Biochemist: What kind of surface does the nanobody cover on the small subunit of exodeoxyribonuclease 7 from Clostridium bornimense?

Structural biologist: A helical one, where lysines and acidic residues mingle with hydrophobic side chains. Every complex here is a model, so the outcomes are predictions too, not measurements.

Biochemist: The target sequence is MKDFEKKSVALEQIVKNLEDENLTLDKAMKEYEKGVFLAKELMDMLDTAESKINVLTSQGEKKFIDEEEEL

The starting nanobody is QVQLVESGGGLVQAGGSLRLSCAASGSVSGILSTGWYRQAPGKQRELVAVIRRYLPNKYADSVEGRSTISSDNAKNTVYLQLSSLKPEDTAVYYCNARKYYPDDDDDDDDYWGQGTQVTVSS

Predicted complex (target, then binder):
């Protein structure tokens, strides 16, 4: 969760940087690349969290707790 | 830490072809672009070609139409195919990777290989 929040804040900052009227094309392309990378990582984290919720729902509170997956 | 190892340089006659390889190892997550630069004696280092993860490939005008950059992600290797080589292409060719660190003040780092010499004889 801390990693998700940190990356969400970083993505928000990237969007603010892209709105800068003094932004050069080179810097805009660099910020765009960073933004796409973060967005994909955040989506992967959400997919992983959804999968863990599905396991919890199907198995109750059993064996998978021993694997220590933290959300 | 990213390590880059270039290979494929050498001596070739004008009109010939070479394929340069850049193998990346270490912490490769977050690499957003990998590309090739070259530096001839007495000149500044210049871009040759770059493959970008989320943007189109880019080529210098001097090699457009006679170069192709490509990747083999299973081997973490980027290739530069150069054809119709000219004596003006003689240079040390460097691999560069740019890695993004989102948790470290939105910083990014450039990593460079050792360089491989390409010599084109007339």
């Amino acid at each position: 969760m801390k990693d998700f929040e940190k990356k969400s804040v970083a993505l928000e900052q990237i969007v603010k940087n892209l709105e800068d009227e003094n932004l050069t094309l080179d810097k805009a392309m660099k910020e765009y690349e960073k933004g796409v990378f973060l967005a994909k990582e955040l989506m992967d984290m959400l997919d992983t969290a959804e999968s863990k919720i599905n396991v919890l729902t199907s198995q109750g509170e059993k064996k998978f707790i021993d694997e220590e997956e933290e959300l | 830490q990213v390590q880059l190892v270039e290979s494929g340089g050498g001596l070739v006659q004008a009109g010939g072809s070479l394929r340069l390889s850049c193998a990346a190892s270490g912490s490769v997550s977050g690499i957003l672009s990998t590309g090739w630069y070259r530096q001839a004696p007495g000149k500044q280092r210049e871009l040759v070609a770059v493959i970008r993860r989320y943007l189109p490939n880019k080529y210098a005008d001097s090699v457009e139409g006679r170069s192709t950059i490509s990747s083999d992600n299973a081997k973490n290797t980027v290739y530069l195919q150069l054809s119709s080589l000219k004596p003006e292409d003689t240079a040390v060719y460097y691999c560069n990777a740019r890695k993004y660190y989102p948790d470290d003040d939105d910083d990014d780092d450039d990593y460079w290989g050792q360089g491989t010499q390409v010599t084109v004889s007339s």

Numbering runs sequentially along each chain, with no antibody scheme. Edits are to the binder, and each variant is built on and compared with the incumbent, the best design so far. What does Y54→K + P102→I do?

Structural biologist: It is predicted to be deleterious. Neither the start nor this variant docks reliably, so contacts cannot explain these CDR2 and CDR3 edits.

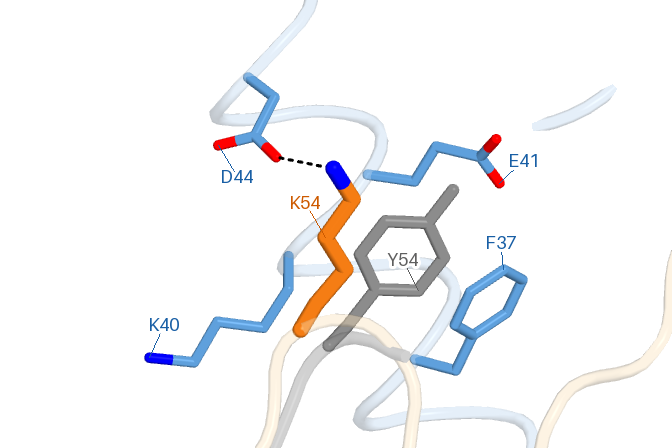
Y54→K near target F37, K40, E41 and D44, with the old binder laid onto the new pose (old side chain gray, new orange, target residues blue). Each close-up shows one of several predicted models, with close polar atoms joined by dashes; the text counts only contacts that most of the models share.

Biochemist: And L55→F + Y100→W?

Structural biologist: The predicted effect is negative. Larger side chains in CDR2 and CDR3 still leave the binder's placement unresolved.

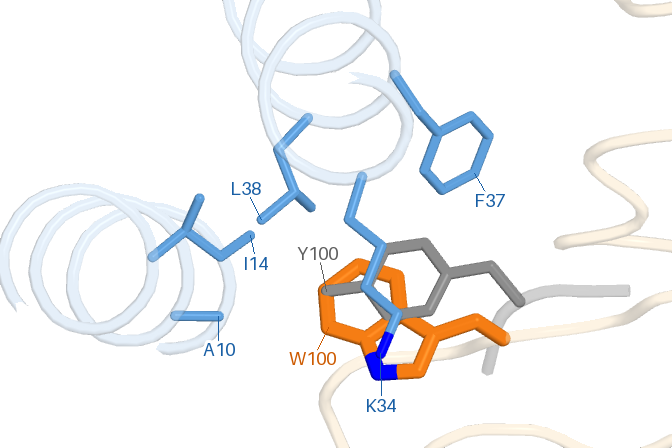
Y100→W with target A10, I14, K34, F37 and L38.

Biochemist: What about S29→M + R53→W?

Structural biologist: Also predicted to be deleterious. Making CDR1 and CDR2 more hydrophobic here yields no trustworthy complex to interpret.

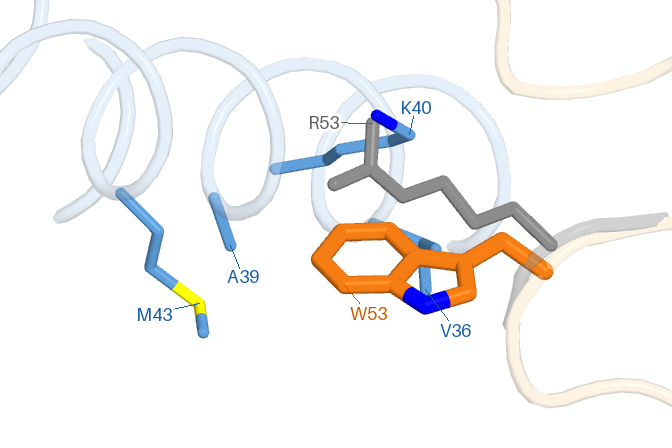
R53→W near target V36, A39, K40 and M43, with the old binder laid onto the new pose.

Biochemist: How does R98→F + D108→Y fare?

Structural biologist: It is predicted to be beneficial and becomes the incumbent. A credible pose appears, with CDR3's F98 against target K30 and K34, and Y108 grazing K34. A ring can lie along lysine's hydrocarbon stem, whereas arginine might be repelled, though neither edit is isolated.

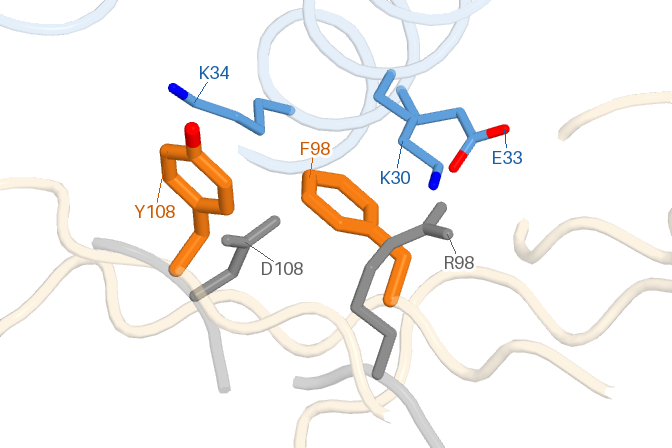
R98→F + D108→Y with target K30, E33 and K34.

Biochemist: What follows from V28→I + D107→S + Y108→D?

Structural biologist: The predicted effect is positive, and all three carry forward. The restored D108 rests against target K34 and forms a salt bridge, while binder D106 loses its own bridge to that lysine. Framework Y37 gains a hydrogen bond to target K30. Positions 28 and 107 make no lasting contact before or after, so their share is unclear.

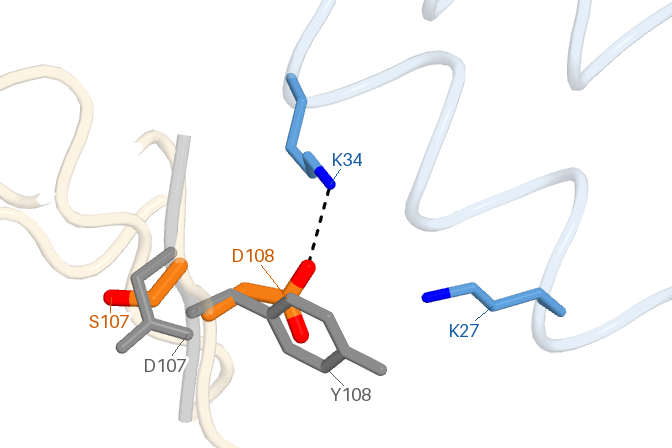
Y108→D + D107→S with target K27 and K34.

Biochemist: And F98→P + D103→N + D108→F?

Structural biologist: That is predicted to be strongly deleterious, and the docking becomes unreliable. The edits remove the ring against target K30 and K34, the charge pairing with K34, and an acid brushing K7. Proline may also distort CDR3.

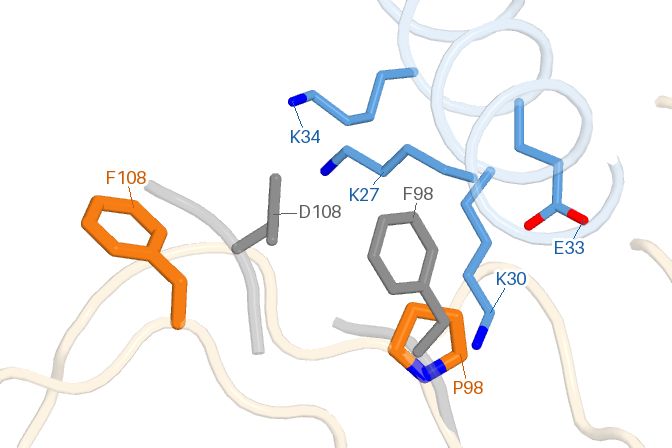
D108→F + F98→P near target K27, K30, E33 and K34, with the variant laid onto the earlier pose.

Biochemist: How about Y54→S + L55→Q + Y100→L?

Structural biologist: A large negative effect is predicted, with no dependable pose. In the incumbent, Y54 lies against target F37 and K40, L55 against Y32, E33 and V36, and Y100 against K34, F37 and L38. Smaller or more polar replacements probably cover this largely hydrophobic patch poorly.

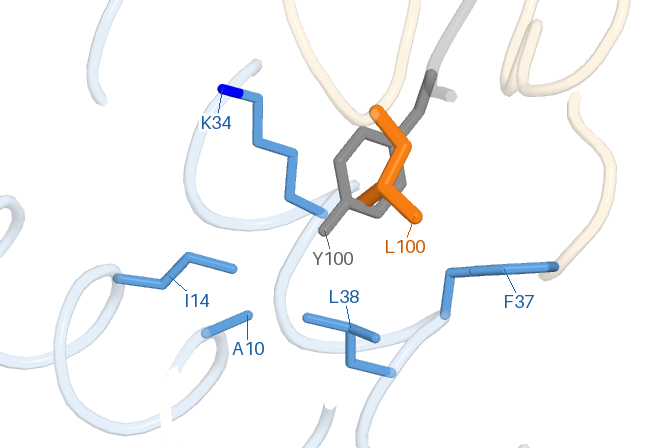
Y100→L with target A10, I14, K34, F37 and L38.

Biochemist: What happens with R53→N + F98→H + D108→E?

Structural biologist: It is predicted to be highly deleterious. R53 only skims target F37 in the incumbent, while F98 and D108 both engage K34; the variant has no convincing placement. Histidine keeps a ring but is more polar, and glutamate keeps the charge but reaches farther, so either could spoil the fit.

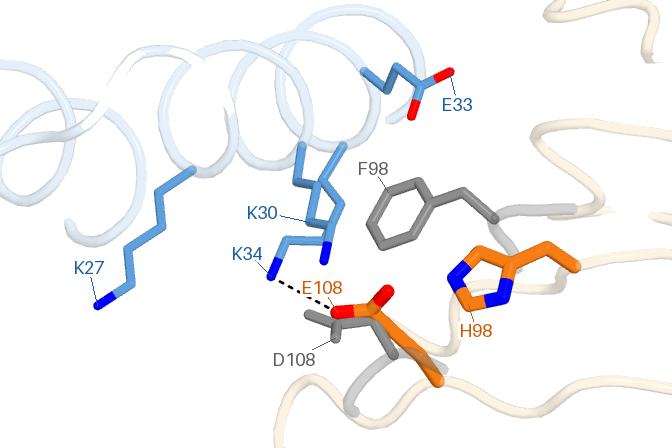
D108→E + F98→H with target K27, K30, E33 and K34.

Biochemist: And T34→V + D106→G?

Structural biologist: The pair is predicted to be beneficial and joins the incumbent. Binder position 34, in CDR1, has no stable target contact either way, and glycine gives up D106's light touch on target A10 and K34. Binder D104 gains a backbone hydrogen bond to target K6, but binder K58 leaves M29 and D103 approaches the like-charged E41. Glycine may let CDR3 settle differently; the contacts give no clear explanation.

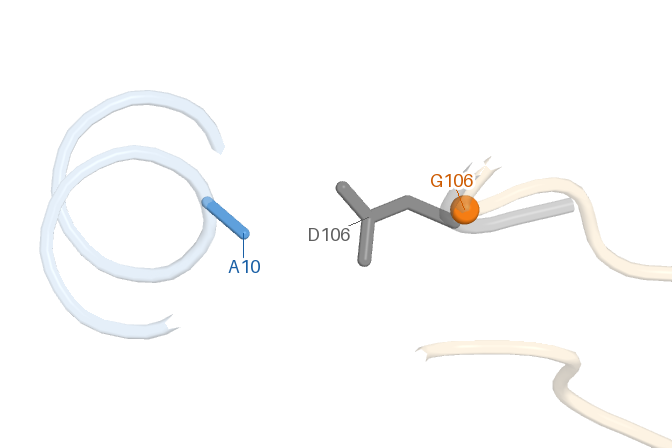
D106→G with target A10.

Biochemist: What does N96→E + D108→N do?

Structural biologist: Its predicted effect is negative. In CDR3, E96 turns a hydrogen bond with target K30 into a salt bridge. N108 escapes the repulsion from target E31, but loses the bridge to K34 and scarcely reaches it. Binder Y37 also loses target D26 and K30. The new charge pair apparently cannot repay those losses.

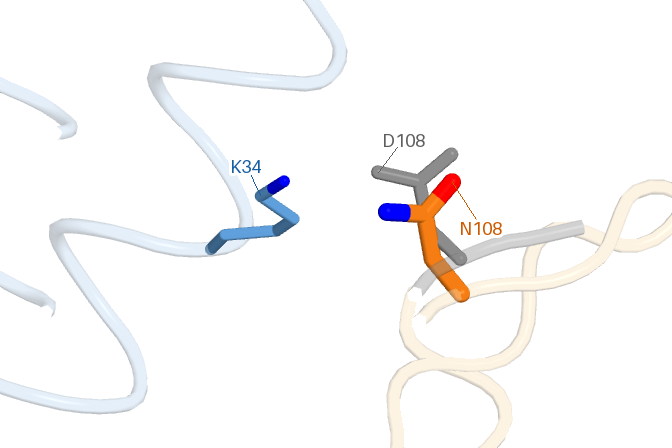
D108→N with target K34.

Biochemist: What about F98→L + D104→G?

Structural biologist: This variant is predicted to be deleterious. L98 keeps target K30 but trades K34 for E33, and G104 loses the backbone bond to K6. Binder D109 picks up a salt bridge to K34, yet L32 loses contact with E33, and D103 leaves both its K7 salt bridge and the repulsive E41. Either edit could drive this rearrangement.

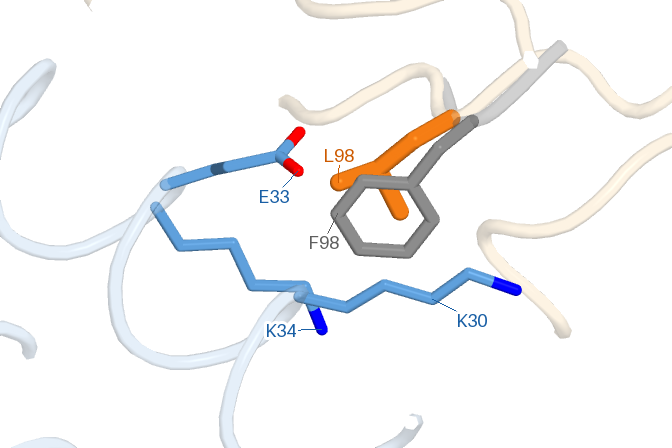
F98→L with target K30, E33 and K34.

Biochemist: And L32→F + R53→G + L55→F?

Structural biologist: The predicted effect is sharply negative, and the binding mode becomes uncertain. In the incumbent, CDR1's L32 nestles against target E33, K34 and F37, R53 leans on F37, and L55 meets Y32, E33 and V36. Rings may crowd the leucine sites, while glycine removes the side chain from F37.

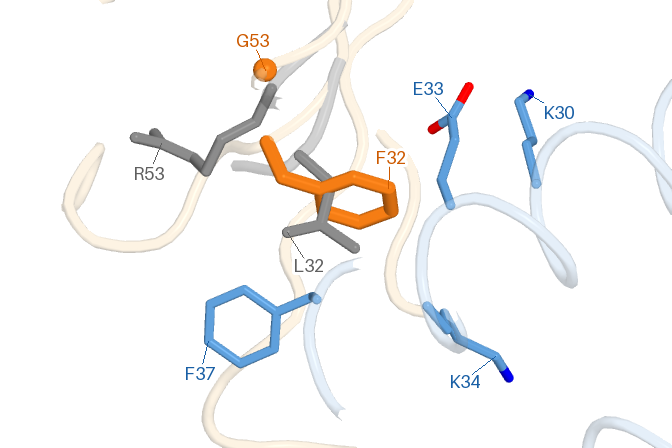
L32→F + R53→G near target K30, E33, K34 and F37, with the variant laid onto the earlier pose.

Biochemist: How does R53→W + F98→I compare?

Structural biologist: It is predicted to be severely deleterious, without a reliable complex. Both residues beside target F37 and the K30/K34 pair become or stay hydrophobic, so shape may matter: tryptophan is bulky, and branched isoleucine lacks a flat face.

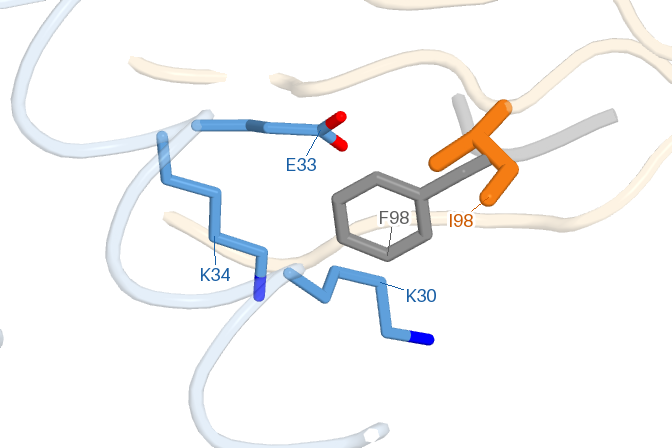
F98→I with target K30, E33 and K34.

Biochemist: What of R53→V + L55→Y + F98→D?

Structural biologist: Again the predicted effect is strongly negative, with docking unresolved. Aspartate might seem suited to target K30 and K34, but cannot cover their stems as a ring does. Valine also shortens the reach toward F37, and tyrosine may overfill the site by V36.

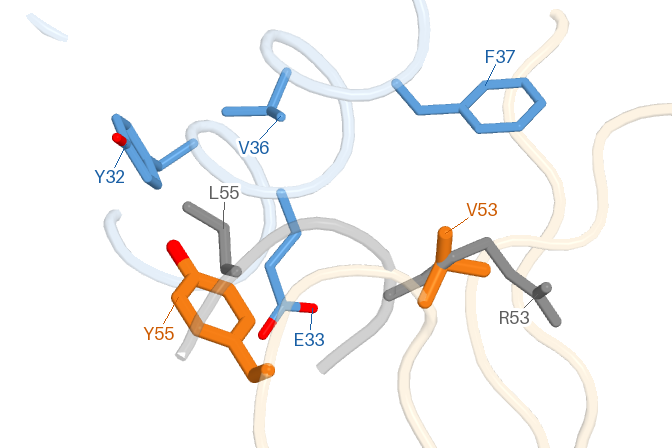
L55→Y + R53→V with target Y32, E33, V36 and F37.

Biochemist: And Y100→Q + D103→Q?

Structural biologist: These are predicted to be very deleterious, although a pose survives. Q100 keeps target K34 and F37 but loses L38. Q103 sheds both the K7 salt bridge and the E41 repulsion. Binder P102 leaves F37, and D104 swaps its backbone bond to K6 for simple contact, near the like-charged target D3. Binder Y54 gains V36, which seemingly falls well short of compensating.

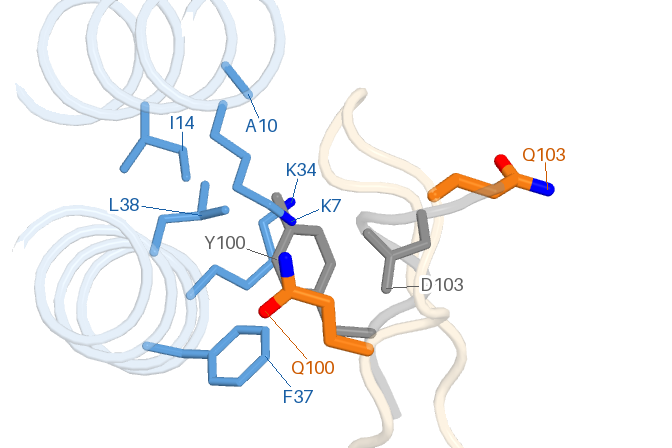
Y100→Q + D103→Q with target K7, A10, I14, K34, F37 and L38.

Biochemist: What does N96→D + Y100→E give?

Structural biologist: A large negative predicted effect, and no credible placement. N96 already hydrogen-bonds to target K30 without a charge, and replacing Y100 would put an acid beside hydrophobic F37 and L38, where burying it is probably costly.

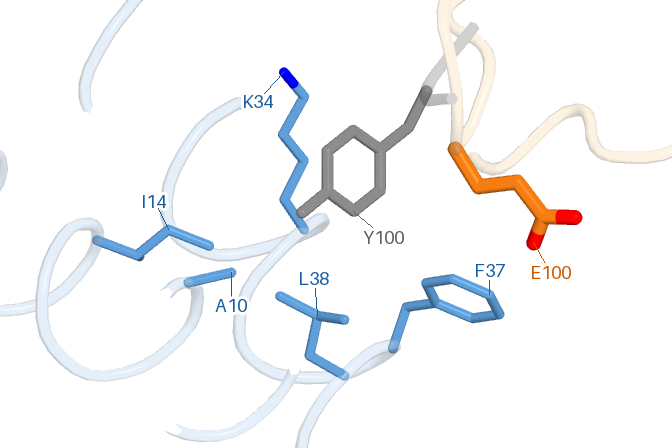
Y100→E with target A10, I14, K34, F37 and L38.

Biochemist: How about L32→F + D103→N?

Structural biologist: It is predicted to be markedly deleterious, leaving the pose in doubt. Phenylalanine may not fit among target E33, K34 and F37, and asparagine cannot form the K7 salt bridge. Both edits appeared in earlier losing variants, but never alone.

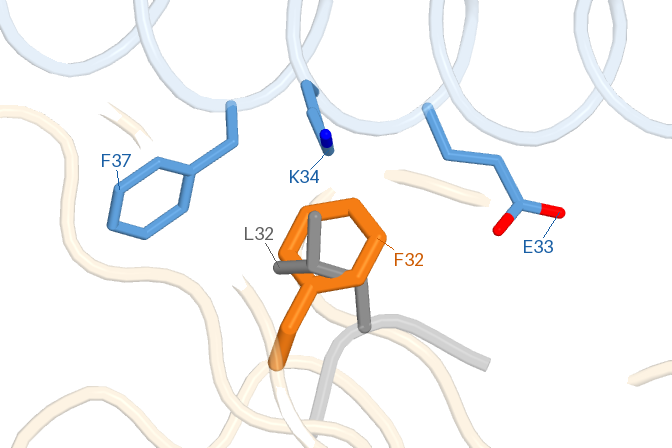
L32→F with target E33, K34 and F37.

Biochemist: And L32→W + P102→Y?

Structural biologist: The predicted effect is heavily negative, with no secure docking. L32 and P102 both touch target F37 in the incumbent. Large rings could crowd it, and losing proline may loosen CDR3.

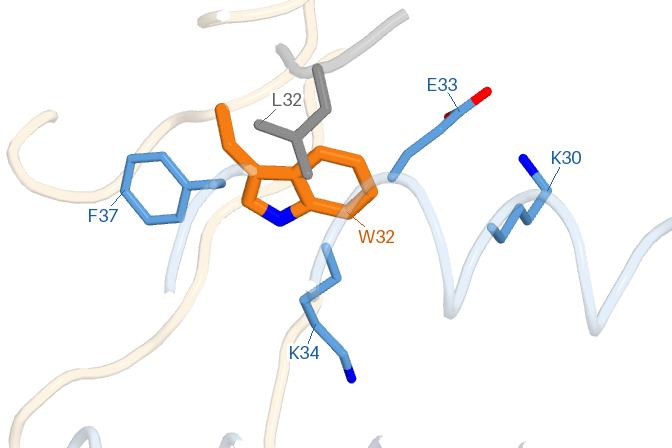
L32→W with target K30, E33, K34 and F37.

Biochemist: Which design is best overall?

Structural biologist: The one carrying V28→I + T34→V + R98→F + D106→G + D107→S, with D108 restored. It is predicted to be far better than the start, and its modelled interface is moderately confident.

Its sequence is QVQLVESGGGLVQAGGSLRLSCAASGSISGILSVGWYRQAPGKQRELVAVIRRYLPNKYADSVEGRSTISSDNAKNTVYLQLSSLKPEDTAVYYCNAFKYYPDDDGSDDDYWGQGTQVTVSS

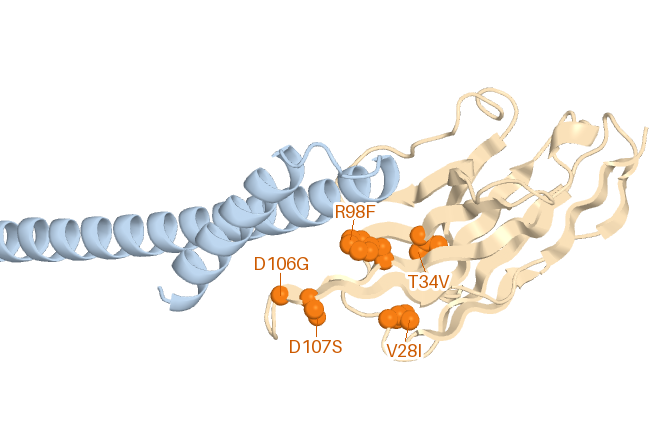
The whole final complex, target pale blue and binder pale orange, with side chains that differ from the start as orange spheres.

Biochemist: So what does this target want from a binder?

Structural biologist: The predictions favor hydrophobic cover around target F37 and along the lysine stems, bordered by polar partners. That means phenylalanine at binder 98 against K30 and K34, tyrosines at 54 and 100, leucines at 32 and 55, and R53 and P102 against F37. Around these, binder D108, D110 and D103 pair with target K34, K30 and K7 respectively. Binder N96 and Y37 hydrogen-bond to K30, Y37 also to D26, S33 to E33, and D104 to K6.

Since edits came in groups, individual preferences remain inferences. Still, the predictions argue against larger rings at 32 and 55, polar replacements at 100, giving up phenylalanine at 98, and neutralizing 103 or 108. Despite the target's many lysines, they do not favor extra acids in place of N96, F98 or Y100.